# Recognition of a GNAT Acetyltransferase by a Minibinder

A glutamine heads a glycine-rich loop in the target, a GNAT family N-acetyltransferase from Burkholderia. Against it stands a 77-residue minibinder. All structures here are models, and every effect on binding is an estimate that no experiment has checked.

Target: MLIRVATLSDAIPLAELKRDTFRETFLHDGFGIDYPPNDLAAYEAETYSVETITGQLNDPQCRTWVAESGDGRLVGYAHVGPCKLPHPEVADGSGEIHQIYLRRGTQGTGAGRALFDSALEYLATERPGPVWLGVWSGNAKAIAFYEKAGFKRVGTYDFKVGDATDLEFIYRR

Starting binder: ESRFEIIKRRLKNPSDRRRLEELFDENPGLLRGYWIGLSDEEIDEFVEAFLENDSAEAIFEWLEEKYGDDYVVAHRR

Computed backbone of the complex, before any changes:
Amino acid sequence: MLIRVATLSDAIPLAELKRDTFRETFLHDGFGIDYPPNDLAAYEAETYSVETITGQLNDPQCRTWVAESGDGRLVGYAHVGPCKLPHPEVADGSGEIHQIYLRRGTQGTGAGRALFDSALEYLATERPGPVWLGVWSGNAKAIAFYEKAGFKRVGTYDFKVGDATDLEFIYRR
Amino acid sequence: ESRFEIIKRRLKNPSDRRRLEELFDENPGLLRGYWIGLSDEEIDEFVEAFLENDSAEAIFEWLEEKYGDDYVVAHRR
């Protein structure tokens, strides 16, 4: 398992990885959130387009790491950048862990820990102060992980996919 | 098909299926959180651990020891 900074040559496989891990986590064979199909399609087309991913990879305010298996397949990623959470205490220059995901079957390999530690180390160096993240309120395992890592719940916000809304918790460390 | 239904189908004994249903009803978010990250082979390992342990505490201890420090999902969508 190799943990490395993503490059522009990763844009296509990273777009696939982000879409696949979102689906594995939240759709019918994951947590089972029932998004209207047209709204889900529009969300995915905007969020996981190669154009959007390329923009993130070119953005000097963001950083992405990938977990690469021995056969060159991308099996996980972490993405950080400026904090955009709707919390009154978010200061200019605050950092956020935007996404950390693993493909199914990658748990217990050390990849998730390594991605998380890379994101935290980068943010500690480049964006001193609290580290922020949002997590879906129904993901009790992820919530337990973040609380064990010293994050505290400080708010909520609504995440929208079209007309569907999910309750998200705002965490800070 | 949900991970819960997949696991339930692999349990041949009706009493084990009822025990799984009771475990799930008490801890649905936590069990889903572990299960959604597992491959089909790892789900088979969970089924074996479930059959070898008859308390909720022992099953969650097994999950935490194997996966607890390495499962991470956060997002801003």

The binder's third helix lies against target F31 and K141. Its C-terminal tail runs from the glycine-rich loop, which begins at target Q107, to the target strands bearing H98 and G134. Mutations always refer to the binder, and each mutant is compared with the running best, initially the starting design.

## 1. L38M + D69Y

Predicted affinity falls with L38M + D69Y. Loop position 38 only grazes the target as either residue. In the tail, D69 forms a salt bridge with target K148, whereas tyrosine merely brushes target R113 and F145. Losing the charge pair is the likelier cost.

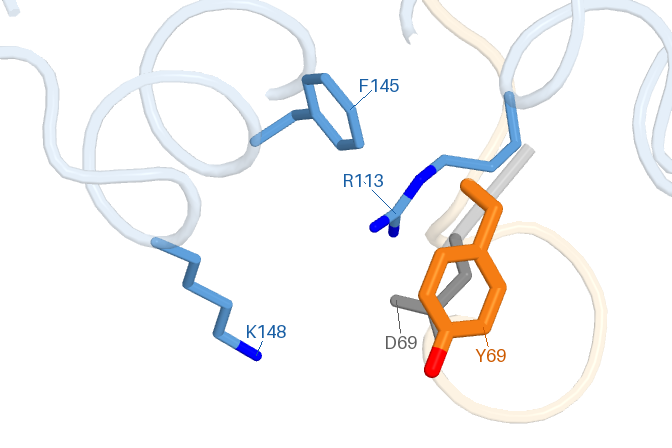
D69Y near target R113, F145 and K148, with the old side chain gray, the new one orange and target residues blue. The close-ups each come from a single predicted structure, whose polar contacts are dashed; the description keeps to bonds found in a majority of the models.

## 2. G33A + Y71F + A74G

G33A + Y71F + A74G is predicted to be damaging. Helical A33 gains contact with target F31 and K141, and F71 moves onto target I100, F145 and Y146. Position 74, however, loses its backbone hydrogen bonds to target I100 and Y146, perhaps because glycine makes the tail too flexible.

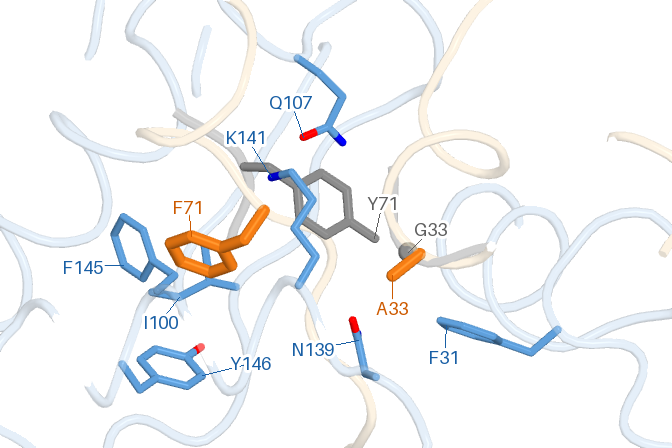
Y71F and G33A among target F31, I100, K141, F145 and Y146.

## 3. L30D + Y67E + R77A

Computed binding goes down for L30D + Y67E + R77A. Aspartate gives up the leucine's packing against target A140 and K141. Terminal alanine loses the arginine's salt bridges to target D166 and E168. These losses probably outweigh E67's new charge pairing with target K141.

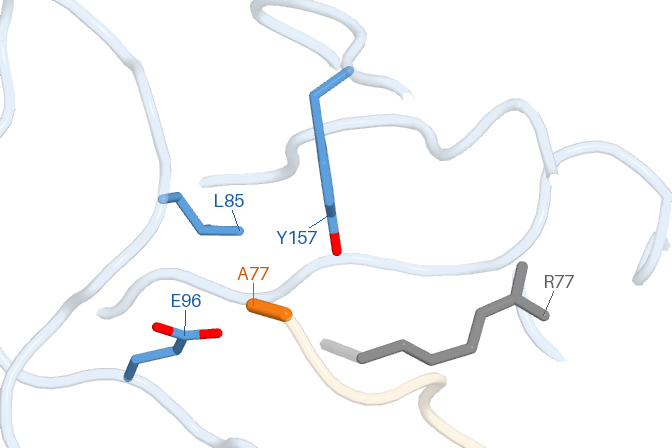
R77A near target L85, E96 and Y157, with the old binder laid onto the new pose.

## 4. R32Y + E42Q + H75R

R32Y + E42Q + H75R gives stronger predicted binding. Y32 rests on target F31 as arginine does, while helical Q42 adds a hydrogen bond to the backbone of target Q107. R75 reaches along the target's strands to form a salt bridge with E96. Either new polar contact could help, and the mutant becomes the running best.

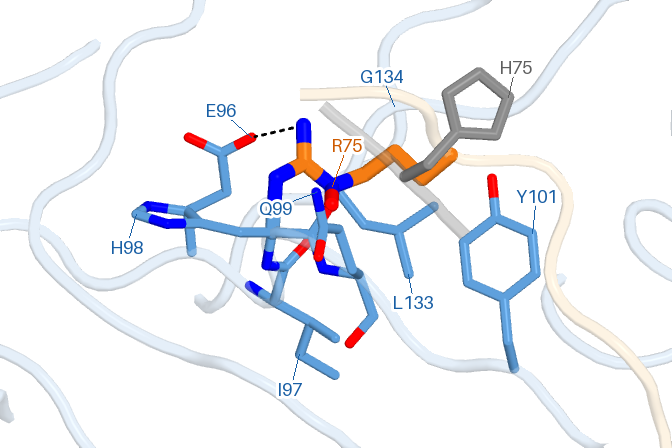
H75R beside target E96, H98, Y101 and G134.

## 5. E1Q + L30F + Q42R

With E1Q + L30F + Q42R, predicted affinity falls. Position 1 remains peripheral, and F30 extends the leucine's packing to target A144. R42 loses the glutamine's contact with target G105 and its hydrogen bond to target Q107, the most plausible source of the decline.

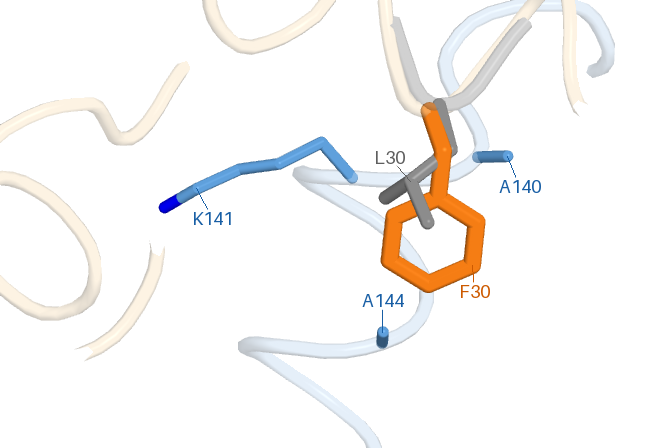
L30F against target A140, K141 and A144.

## 6. L30F + L38F + R76Q

L30F + L38F + R76Q is predicted to be tolerated, with no clear change. F30 again reaches target A144, and F38 settles on target Q107. In the running best, R76 pairs with target D166 and E168; glutamine instead lies on target E96 and H98, forming a backbone hydrogen bond with H98. Gains and losses may cancel, and the mutations are not kept.

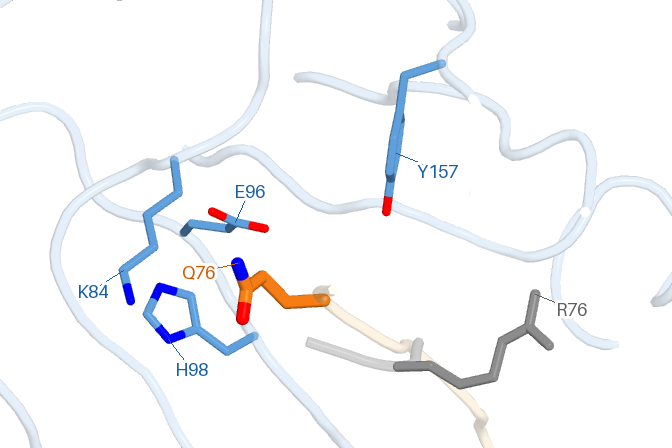
R76Q near target K84, E96, H98 and Y157, with the old binder laid onto the new pose.

## 7. Y71N + R76S

Predicted affinity rises with Y71N + R76S. Asparagine gives up the tyrosine's hydrophobic contacts with target I100, F116 and Y146, and lies against target K141 and F145. S76 loses the arginine's salt bridges but hydrogen-bonds to target Q99 and the backbone of H98.

In this model it is R75 that pairs with target D166 and E168, suggesting that smaller neighbors let the tail seat differently. Both mutations are carried forward.

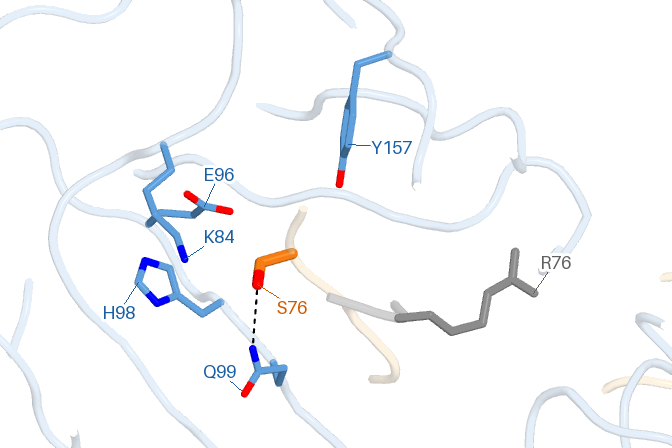
R76S near target E96, H98 and Q99, with the old binder laid onto the new pose.

## 8. I36Y + K66Q + R75I

Predicted binding is weaker for I36Y + K66Q + R75I. Helical positions 36 and 66 keep their contacts. Isoleucine still touches target F26 and F159, but cannot reproduce the arginine's salt bridges or its hydrogen bond to target Y35. That loss may contribute, though the mutant does not isolate it.

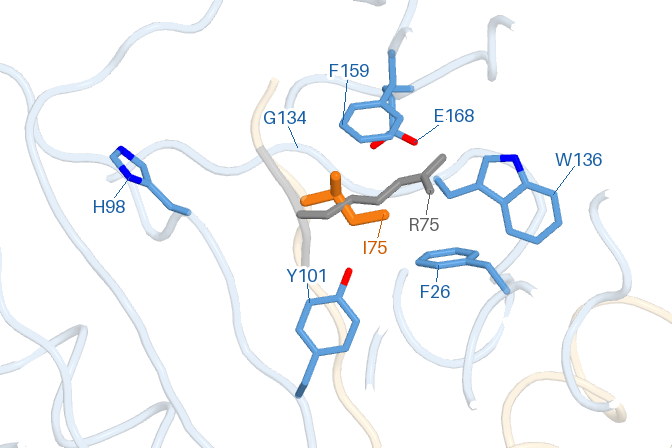
R75I among target F26, Y101, W136, F159 and E168.

## 9. N71Y + V73I

N71Y + V73I sends computed binding down. The restored tyrosine adds contact with target A142, while I73 stays on target T25 and Y101 but leaves F26. Neighboring binder residues 72 and 74 lose contacts with target Y146, so the extra bulk may displace the tail.

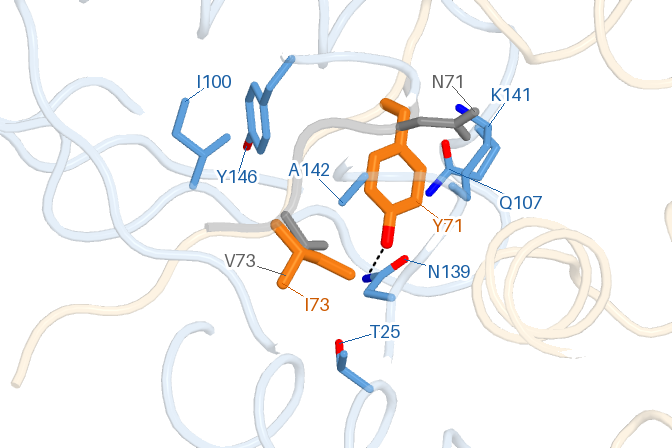
V73I and N71Y near target T25, I100, K141, A142 and Y146.

## 10. Y34V + L38D + V72I

Y34V + L38D + V72I is predicted to be severely damaging. In the running best, Y34 and L38 only skim the target, while V72 nestles among target I100, L102, G112 and F145. The mutant has no reliable modeled placement, so contacts cannot explain the result. Valine's poor helix propensity or a charge replacing leucine might disturb the binder's own fold.

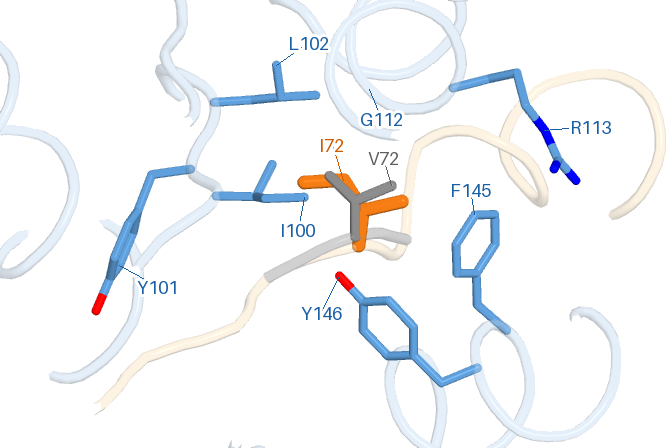
V72I near target I100, L102, G112, F145 and Y146.

## 11. D70E + R75H

Computed binding goes down with D70E + R75H. D70 hydrogen-bonds to the target backbone from G108 through R113, where amide groups offer a natural nest for a carboxylate. The longer glutamate keeps most of these bonds but loses the one to R113. Histidine touches target F26, Q99 and Y101 without the arginine's salt bridges. Either change could be responsible.

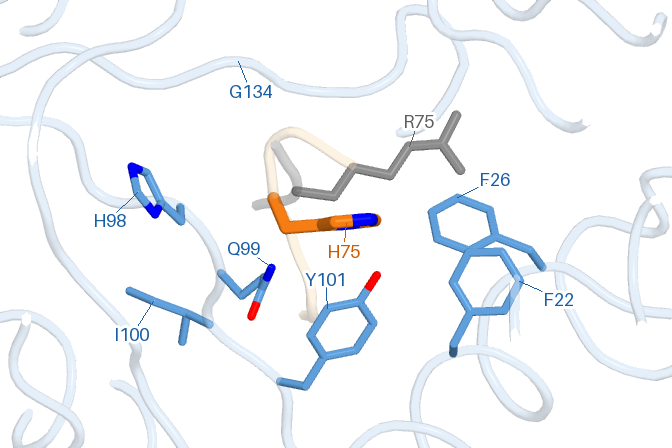
R75H among target F26, H98, Q99 and Y101.

## 12. Y67W + N71S + R75V

Predicted affinity holds about level with Y67W + N71S + R75V. W67 stays on target Q107, and S71 on target K141. V75 contacts target F26 and F159 and keeps the backbone bond to G134, much like the earlier isoleucine. The arginine's salt bridges thus seem dispensable in some settings. The running best is unchanged.

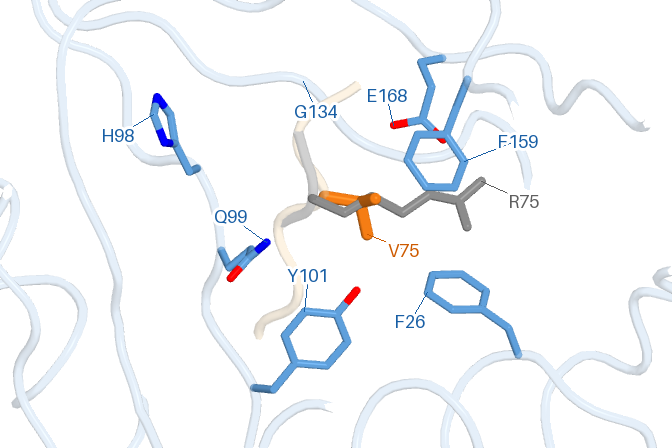
R75V among target F26, G134, F159 and E168.

## 13. G37K + A74F + R75I

For G37K + A74F + R75I, predicted affinity falls sharply. Beforehand, G37 and A74 make backbone hydrogen bonds with target G105 and I100, respectively, and R75 pairs with the target's acidic residues. The mutant's position is too uncertain to assign new contacts. Isoleucine at 75 has already appeared in a milder decline, so crowding at 37 or 74 is a reasonable suspicion.

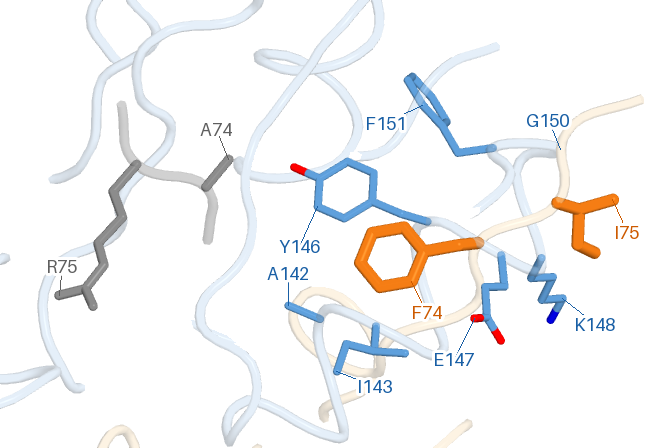
R75I and A74F with target A142, Y146 and F151, the mutant laid onto the earlier design's pose.

## 14. G37H + D70G

Predicted binding is much weaker with G37H + D70G. H37 preserves the backbone bond to target G105 and adds a hydrogen bond to target Q107. G70, lacking a carboxylate, loses the whole hydrogen-bond network with the glycine-rich loop. The emptied nest is the likeliest cause.

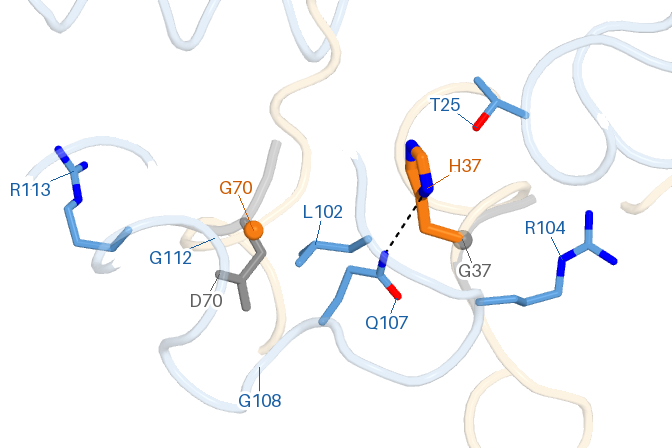
D70G and G37H near target R104, Q107, G108, G112 and R113.

## 15. Y32Q + I36V + V72I

Y32Q + I36V + V72I is predicted to be advantageous. Q32 and V36 both stay on target F31, although they shed contacts with target G30 and T25, respectively. I72 trades contact with target L102 for packing on Y146, plausibly filling the hydrophobic pocket better. Its presence here suggests that it does not by itself explain the collapse of mutant 10. All three mutations are kept.

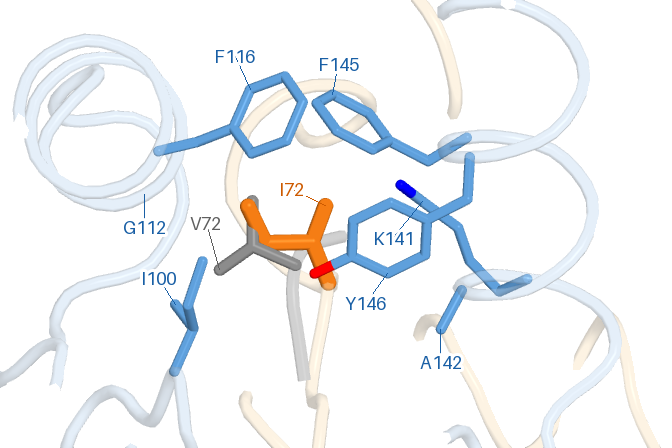
V72I among target I100, G112, F116, F145 and Y146.

## What the target asks of a binder

The overall best is mutant 15, with far stronger predicted binding than the start. It carries R32Q + I36V + E42Q + Y71N + V72I + H75R + R76S.

Final binder: ESRFEIIKRRLKNPSDRRRLEELFDENPGLLQGYWVGLSDEQIDEFVEAFLENDSAEAIFEWLEEKYGDDNIVARSR

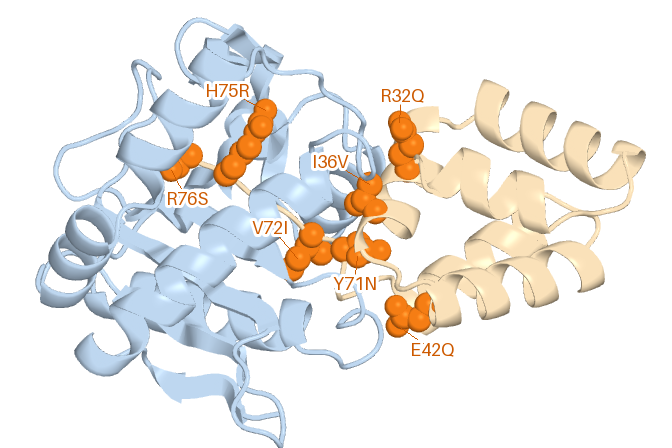
The final complex, target pale blue and binder pale orange, with side chains that differ from the start as orange spheres.

The predictions favor an extended tail anchored by D70 in the target's glycine-rich loop, with a branched hydrophobic residue at 72 against target I100, F145 and Y146. They favor small polar residues at 71 and 76, valine at 73, and alanine at 74 to pair with the backbone of target I100. Arginine at 75 complements target D166 and E168, although valine is tolerated in one combination.

Outside the tail, the models favor a hydrophobic residue at 30 against target A140 and K141, a modest aliphatic one at 36 against target F31, and glutamine at 42 for the backbone of target Q107.

They argue against removing or lengthening the carboxylate at 70, placing glycine or a large ring at 74, enlarging G37, and combining Y34V with L38D. Because every mutant changes several positions, each of these preferences remains an inference.